# Tuning a nanobody against a Streptomyces carrier domain

A glutamate on a helix is the landmark of this site: several side chains of the starting nanobody converge on it and on an aspartate one turn away. The target is a carrier domain-containing protein from Streptomyces, and the sequence may be just one domain of it.

Target: MSAVQEKLTGLLVSQLGVPAAKIEPGITYKDLALDSLALIELTMLINRELGGALDDDVLQGETTIADTVELIESQGVRA

Starting nanobody: EVQLVESGGGVVQPGGSLRLSCAASGFRFHLYNMEWVRQAPGKGPEWVSSIDSGRGETLYADSVKGRFTISRDNSKNTLYLQMNSLRPEDTALYYCARGRPGSSRFYPGDYDYSSQGTLVTVSS

Backbone model:
Amino acid sequence: MSAVQEKLTGLLVSQLGVPAAKIEPGITYKDLALDSLALIELTMLINRELGGALDDDVLQGETTIADTVELIESQGVRA
Amino acid sequence: EVQLVESGGGVVQPGGSLRLSCAASGFRFHLYNMEWVRQAPGKGPEWVSSIDSGRGETLYADSVKGRFTISRDNSKNTLYLQMNSLRPEDTALYYCARGRPGSSRFYPGDYDYSSQGTLVTVSS
Repeated sequence: MSAVQEKLTGLLVSQLGVPAAKIEPGITYKDLALDSLALIELTMLINRELGGALDDDVLQGETTIADTVELIESQGVRA
Repeated sequence: EVQLVESGGGVVQPGGSLRLSCAASGFRFHLYNMEWVRQAPGKGPEWVSSIDSGRGETLYADSVKGRFTISRDNSKNTLYLQMNSLRPEDTALYYCARGRPGSSRFYPGDYDYSSQGTLVTVSS
């Protein structure tokens, strides 16, 4: 598990109340029961805590944890 | 490894049409804005068109607006460029390029990987 994936998982658990047992690379945010407001908050957390530069409309219900890790890593972020 | 492989180039008369394809592998294609770039003989690269990763919004260089259509099929990891009403000045090496991930915002000509290119020749 990459450093980015570890930190993303931590944000989901600690800040958004996502059960750690549900988090796996292929799960979608819709399946984690995160709505659009929660995804805007997650975007803000990624940008602030991980140094990402995601726009507010990038993460969608269909987006997976693995997609998010790739988005963050493609911006040159190192956790 | 990131791979972009294009096809569909060739020789066509003015006013003709061609459709270029670009097959992507080694990355999550649906996350990235994608672009077409061309390079005419003896000239520098010219950005042609972009399509975003999200809602399929498109942007075109003024020189191709109304004649070229960019599209993508995320289920096939493939990018397309339909070129209609071709002119001799469209003669160039055309290559596809992977743009920035994520946003509906476009950064024309800003990409990290590109294909080798396919030659399009428009001659009378």

All structures and outcomes here are computed predictions, so real binding may differ. Numbering runs sequentially along each chain, not by an antibody scheme.

At the start, the nanobody's CDR1 loop makes most of the contacts. Its Arg28 forms salt bridges with target Asp67 and Glu70, His30 hydrogen-bonds to Asp67, Leu31 rests against Asp67, Glu70 and Leu71, and Tyr32 hydrogen-bonds to Glu70. In CDR3, Ser103 hydrogen-bonds to target Asp55. Every mutation is in the nanobody, and each trial is made on, and compared with, the best design so far, called the template.

## 1. Arg28Tyr + Tyr32Thr

Arg28Tyr + Tyr32Thr is predicted to be very harmful. It removes the arginine's salt bridges to target Asp67 and Glu70 along with the tyrosine that reaches Glu70, and the nanobody can no longer be placed reliably. This trial cannot divide the blame between the two mutations.

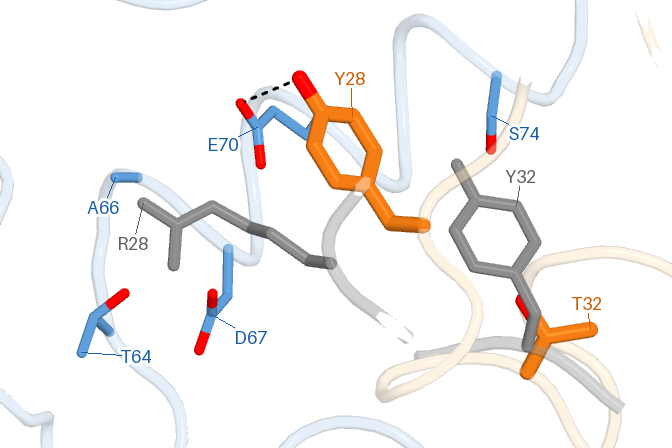
Arg28Tyr + Tyr32Thr near target Asp67, Glu70 and Ser74, with old side chains in gray, new ones in orange and target residues in blue. Each close-up shows one of several predicted models, with close polar atoms joined by dashes; some don't hold up in repeat predictions, and the text doesn't count them.

## 2. Gly54Asp

Gly54Asp is predicted to be harmless but brings no gain, so the template stays. This CDR2 glycine has no consistent contact with the target, and the aspartate only grazes target Gln60, probably too loosely to matter.

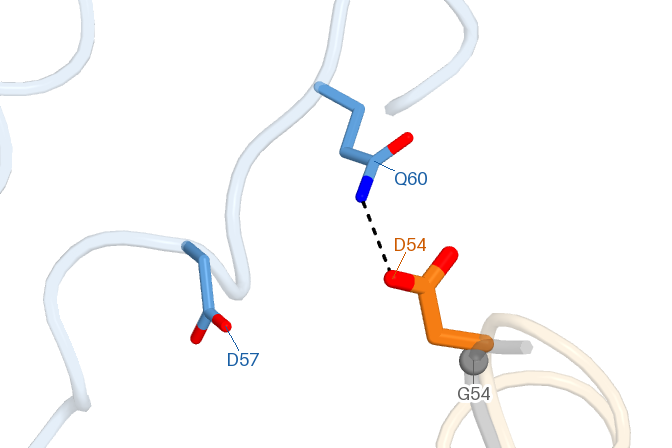
Gly54Asp with target Asp57 and Gln60.

## 3. Phe27Ala

Phe27Ala is expected to hurt. The phenylalanine only brushes target Glu70, yet without it the binding arrangement becomes uncertain. Direct contact hardly explains this; the ring may instead support the shape of CDR1.

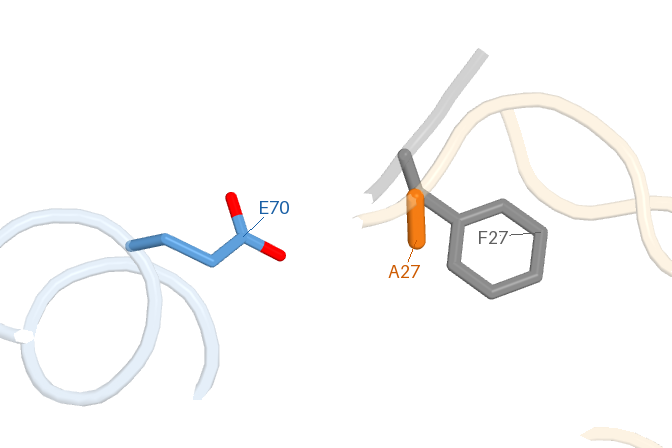
Phe27Ala beside target Glu70.

## 4. Arg28Leu

Arg28Leu is predicted to diminish binding sharply. Arginine lies against target Ala66, Asp67 and Glu70 and pairs with both acids, whereas leucine yields no dependable complex. A likely reason is that a hydrocarbon side chain offers these carboxylates no polar partner.

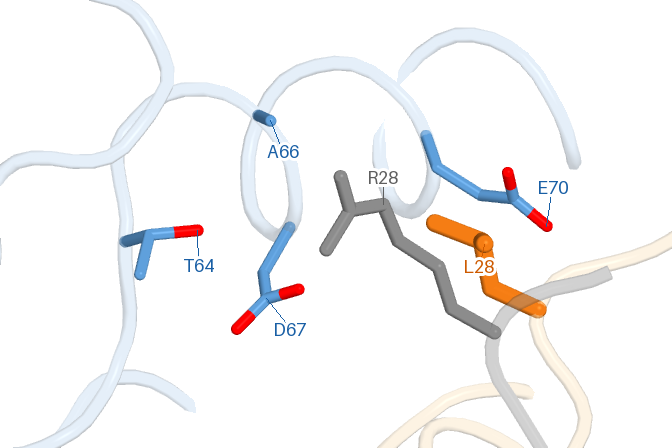
Arg28Leu with target Thr64, Ala66, Asp67 and Glu70.

## 5. Leu31Val

Leu31Val is inferior to the template by the score. Valine still sits against target Asp67 and Leu71 but loses the leucine's contact with Glu70. The shorter side chain apparently cannot cover the same stretch of helix.

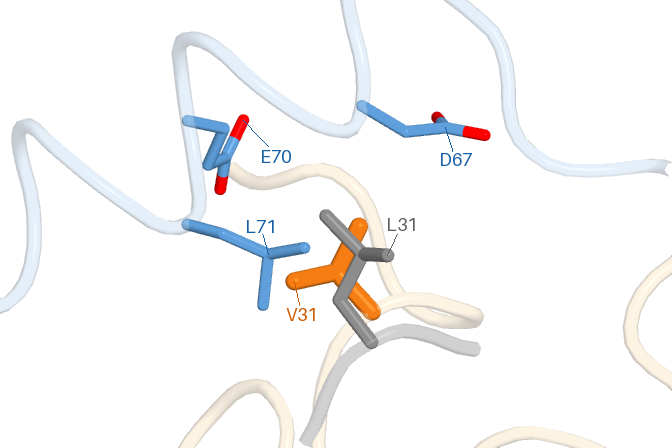
Leu31Val with target Asp67, Glu70 and Leu71.

## 6. Tyr32Leu

Tyr32Leu is expected to hurt badly. Tyrosine both leans on target Glu70 and hydrogen-bonds to it, and with leucine no convincing docking emerges. Hydrophobic bulk alone seems insufficient here, which suggests a need for the ring's reach, its hydroxyl, or both.

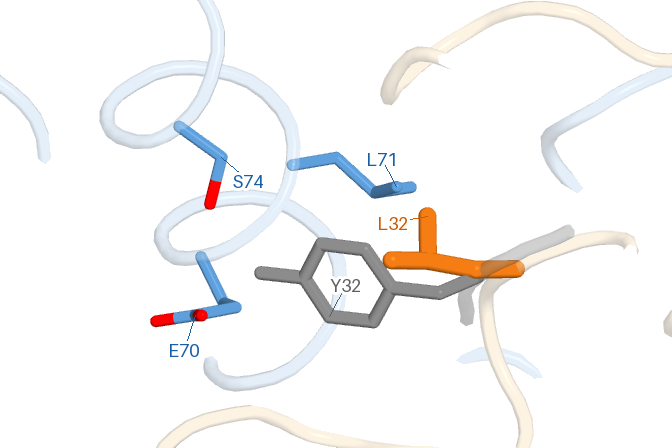
Tyr32Leu with target Glu70, Leu71 and Ser74.

## 7. Phe29Leu + His30Arg

Phe29Leu + His30Arg is predicted to boost binding, and both mutations enter the template. Position 30 trades a hydrogen bond to target Asp67 for a salt bridge, while position 29 has no lasting target contact before or after.

The surrounding interface shifts too. Binder Tyr32 gains contact with target Leu71 and a hydrogen bond to Ser74, and binder Pro101 gains a backbone hydrogen bond to Gln75. In exchange, some packing is lost: Arg28 against target Ala66, Leu31 against Leu71, and Tyr32 against Glu70. The new charge pair is a plausible cause of the gain, but this trial does not separate it from Leu29.

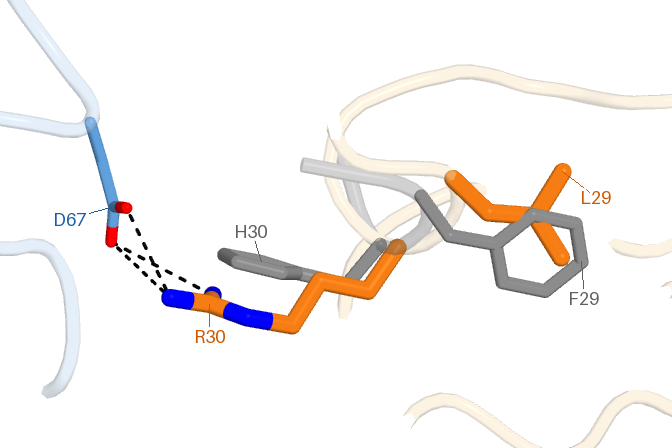
Phe29Leu + His30Arg with target Asp67.

## 8. Pro101Tyr

By the score, Pro101Tyr is far inferior to the new template. This CDR3 proline nestles against target Ser74 and Gln75, with its backbone hydrogen-bonded to Gln75. Tyrosine leaves the complex poorly defined, perhaps because the loop needs proline's compact, rigid ring.

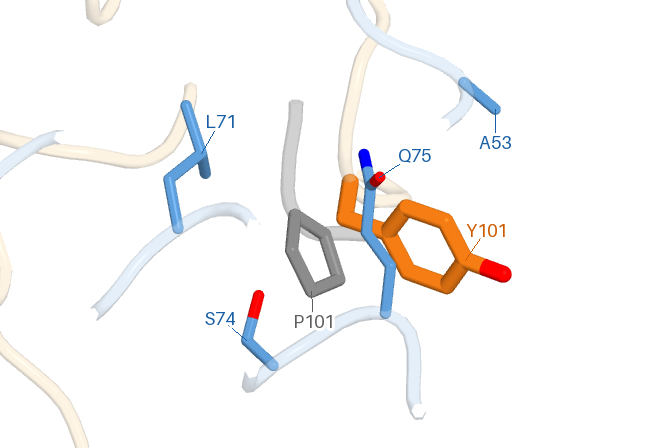
Pro101Tyr with target Ala53, Leu71, Ser74 and Gln75.

## 9. Pro101Thr

Pro101Thr is also predicted to be very harmful. The fit against target Ser74 and Gln75 again gives way to an uncertain placement. Since threonine is small, bulk cannot explain both results, and proline's shape or its restraint on the backbone looks more important.

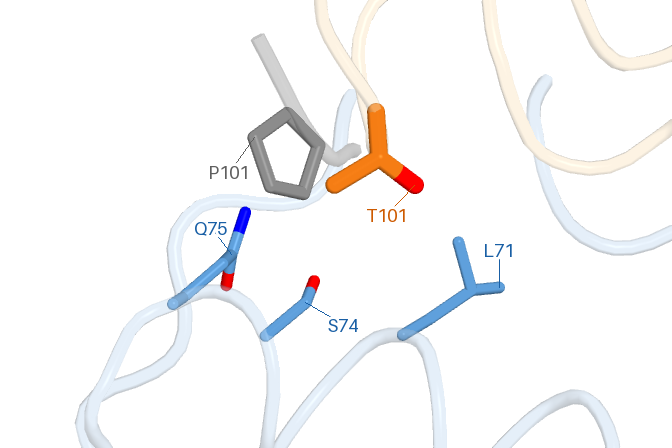
Pro101Thr with target Leu71, Ser74 and Gln75.

## 10. Leu31Ile + Gly102Leu

Leu31Ile + Gly102Leu is predicted to diminish binding greatly. In the template, Leu31 lies against target Asp67 and Glu70, and Gly102 makes a main-chain hydrogen bond with the backbone of target Asp55. The variant has no trustworthy binding mode. Isoleucine's branching may fit the helix poorly, or a side chain at 102 may obstruct the close backbone approach, but neither is tested alone.

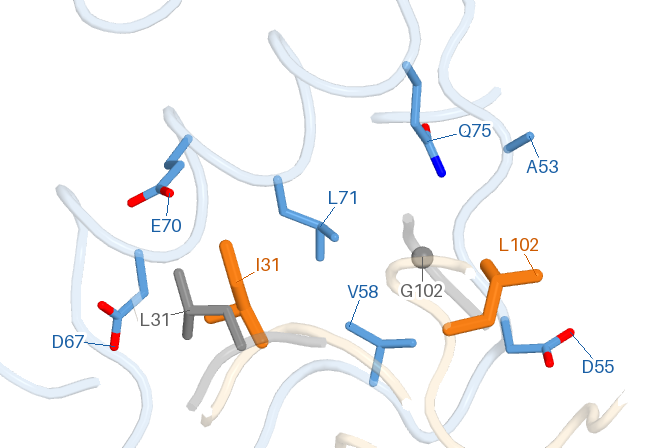
Leu31Ile + Gly102Leu with target residues including Asp55, Asp67, Glu70 and Leu71.

## 11. Arg30Gly

Arg30Gly is expected to hurt. The salt bridge to target Asp67 disappears, and glycine supplies no stable contact in its place. This suggests the arginine is useful, although glycine may also loosen the loop.

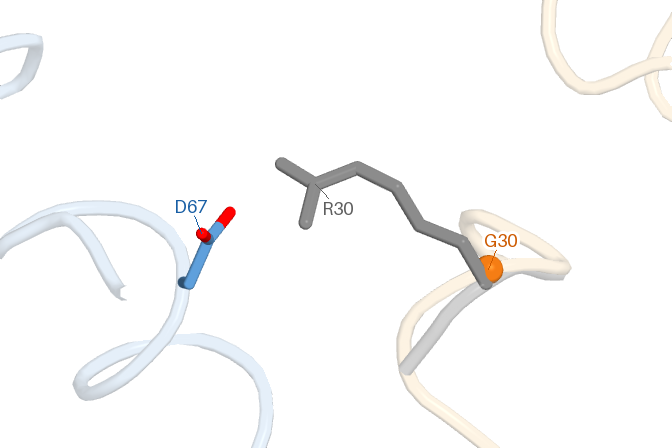
Arg30Gly beside target Asp67.

## 12. Tyr32Arg + Arg98His

Tyr32Arg + Arg98His comes out far inferior by the score. Tyr32 in the template hydrogen-bonds to target Glu70 and Ser74 and rests against Leu71 and Ser74, while Arg98 only skims Ser74. With both replaced, the nanobody finds no clear position. Losing the tyrosine is the obvious suspect given trial 6, but His98 may contribute.

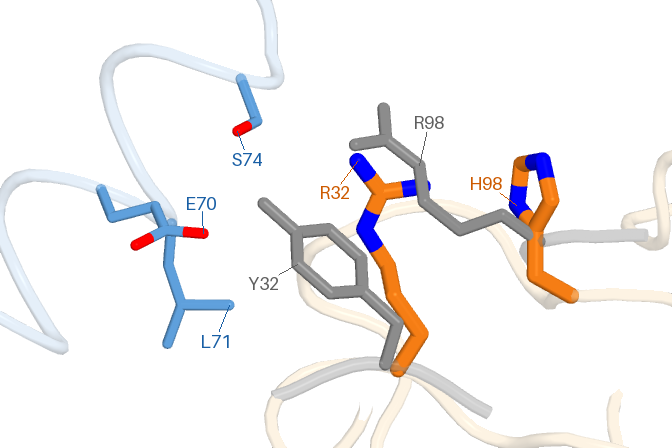
Tyr32Arg + Arg98His with target Glu70, Leu71 and Ser74.

## 13. Phe27Arg

Phe27Arg is predicted to be severely harmful. The phenylalanine has only glancing contact with target Glu70, and putting a positive charge here produces no reliable complex. As with alanine, the result points to a structural job for the ring within the nanobody.

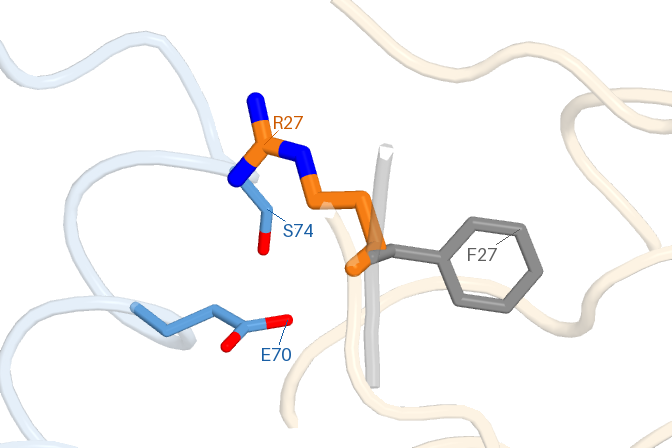
Phe27Arg with target Glu70 and Ser74.

## 14. Pro108Phe

Pro108Phe is predicted to diminish binding. Neither residue makes a persistent contact with the target, so the contacts do not explain the loss. An indirect change in CDR3 shape is one possibility.

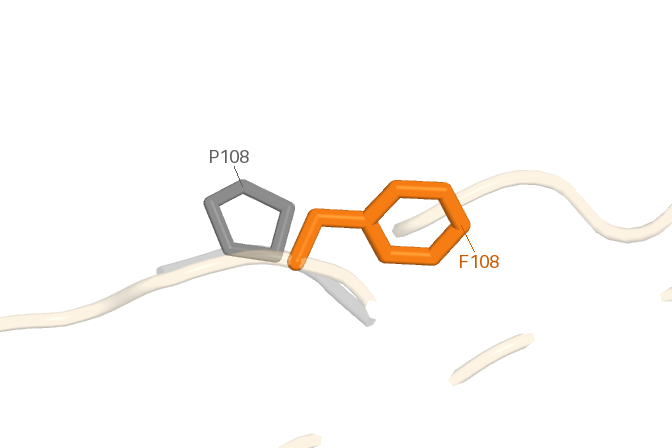
Pro108Phe, with no target residue close enough to be drawn.

## 15. Ser103Lys

Ser103Lys is predicted to be helpful and joins the template. By this stage the serine only brushes target Asp55 and Val58, and lysine does the same, while binder Tyr32 regains its packing against Glu70. No new salt bridge appears, so the cause is unclear. General attraction to the acidic target loop carrying Asp55 and Asp57 could play a part.

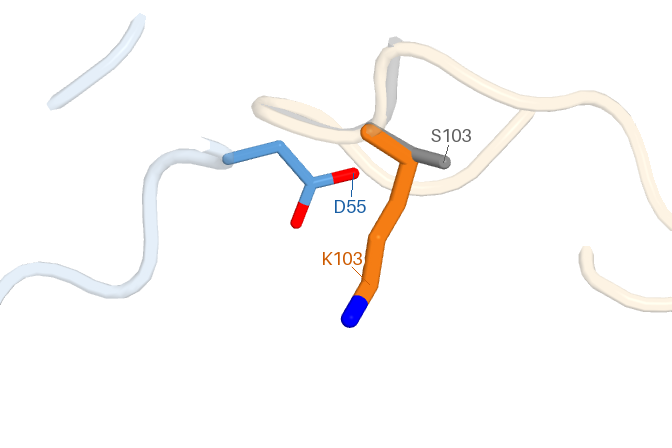
Ser103Lys beside target Asp55.

## 16. Glu57Gln

Glu57Gln is about level with the template by the score and is not kept. Binder position 57, in CDR2, has no regular target contact with either side chain. Removing a negative charge this far from the acidic site appears to make little difference.

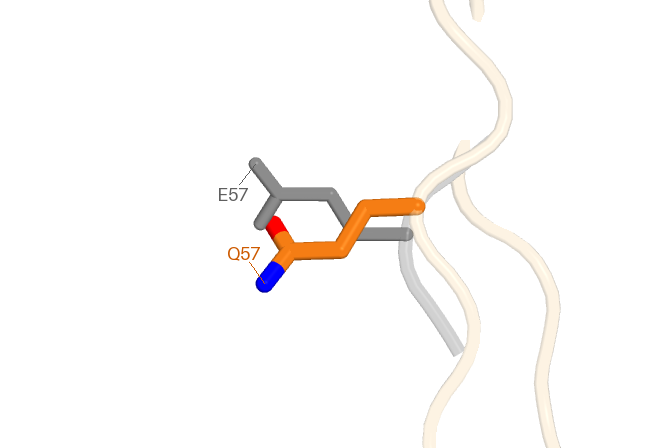
Glu57Gln, with no target residue near enough to show.

## 17. Arg30His

Arg30His is predicted to be harmful. Restoring the original histidine reduces the salt bridge with target Asp67 to a marginal touch. Because Leu29 stays in place, this comparison isolates position 30 and supports a real role for arginine in the predicted gain of trial 7.

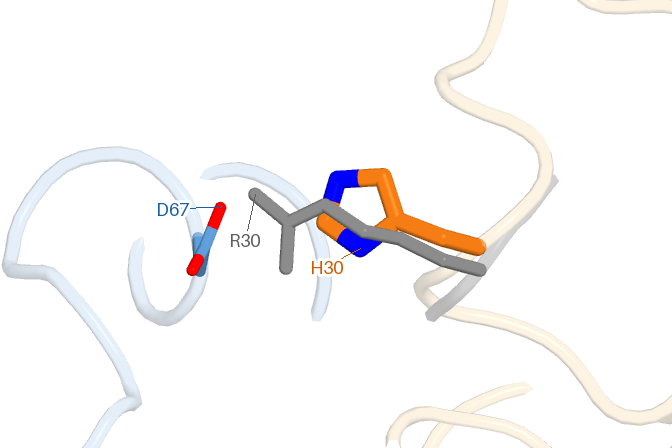
Arg30His beside target Asp67.

## 18. Arg30Thr

Arg30Thr is likewise inferior by the score. Threonine keeps no steady hold on target Asp67; nearby, binder Leu31 recovers contact with Leu71 while Tyr32 loses its packing against Glu70. With glycine, histidine and threonine all behind arginine, length and positive charge seem to be what this position needs.

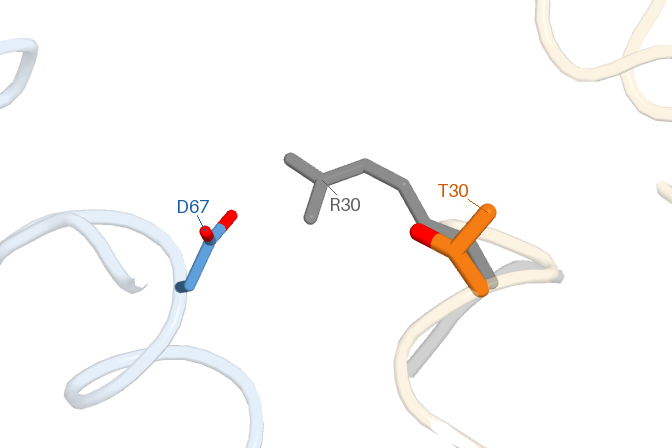
Arg30Thr beside target Asp67.

## 19. Arg28Asn

Arg28Asn is expected to help, and it becomes part of the template. Gone are the arginine's salt bridges to target Asp67 and Glu70, its packing against Asp67 and its hydrogen bond to the Ala66 backbone. Asparagine keeps the backbone hydrogen bond to Glu70, adds one from its side chain and settles against that residue.

Positive charge is therefore not required at 28 in this template. A compact, well-placed hydrogen-bond donor may suit Glu70 better, particularly with Arg30 already paired to Asp67. That reading also fits the earlier results with nonpolar leucine and bulky tyrosine, though tyrosine is only tried alongside another mutation.

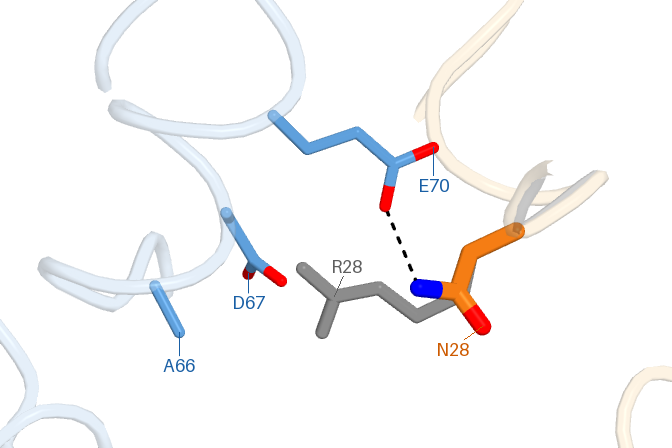
Arg28Asn with target Ala66, Asp67 and Glu70.

## The final design and what the target wants

The best design carries Arg28Asn + Phe29Leu + His30Arg + Ser103Lys. It is far superior to the starting nanobody by the score, and its interface is predicted with confidence.

Final nanobody: EVQLVESGGGVVQPGGSLRLSCAASGFNLRLYNMEWVRQAPGKGPEWVSSIDSGRGETLYADSVKGRFTISRDNSKNTLYLQMNSLRPEDTALYYCARGRPGKSRFYPGDYDYSSQGTLVTVSS

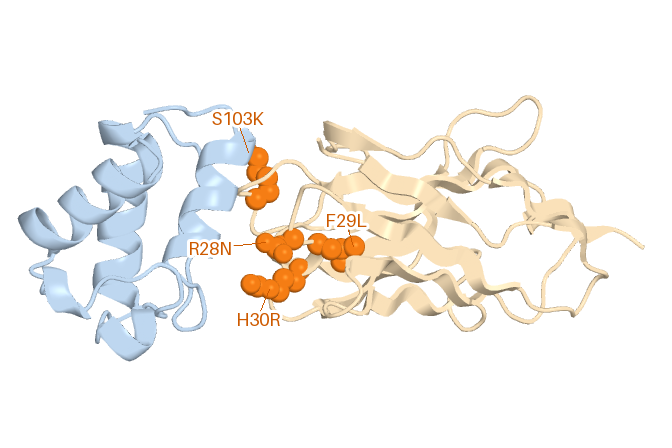
The whole final complex, with the target in pale blue, the nanobody in pale orange and side chains that differ from the start as orange spheres.

Along the target helix, the predictions favor a specific partner for each acid: a compact polar asparagine at binder position 28 for Glu70, and a long, positive arginine at 30 for Asp67. Leucine at 31 lies across both acids. Tyrosine at 32 hydrogen-bonds to Glu70 and Ser74 while covering Leu71.

In CDR3, they favor proline at 101 against target Ser74 and Gln75. The target's acidic loop is met by binder Gly102, bonded backbone to backbone with Asp55, and by Ser104, which hydrogen-bonds to Asp55 and Asp57 but is never varied. Lysine is preferred to serine at 103 despite little direct contact, while the separate value of Leu29 remains unknown.

The predictions argue against leucine at 28, shorter side chains at 30 or 31, and replacing Tyr32 or Pro101. They also favor keeping Phe27 and Pro108, which have little or no target contact. Although the site is acidic, added positive charge is not a general recipe: it is favored at 30 and 103, disfavored at 27, and outdone by a neutral amide at 28.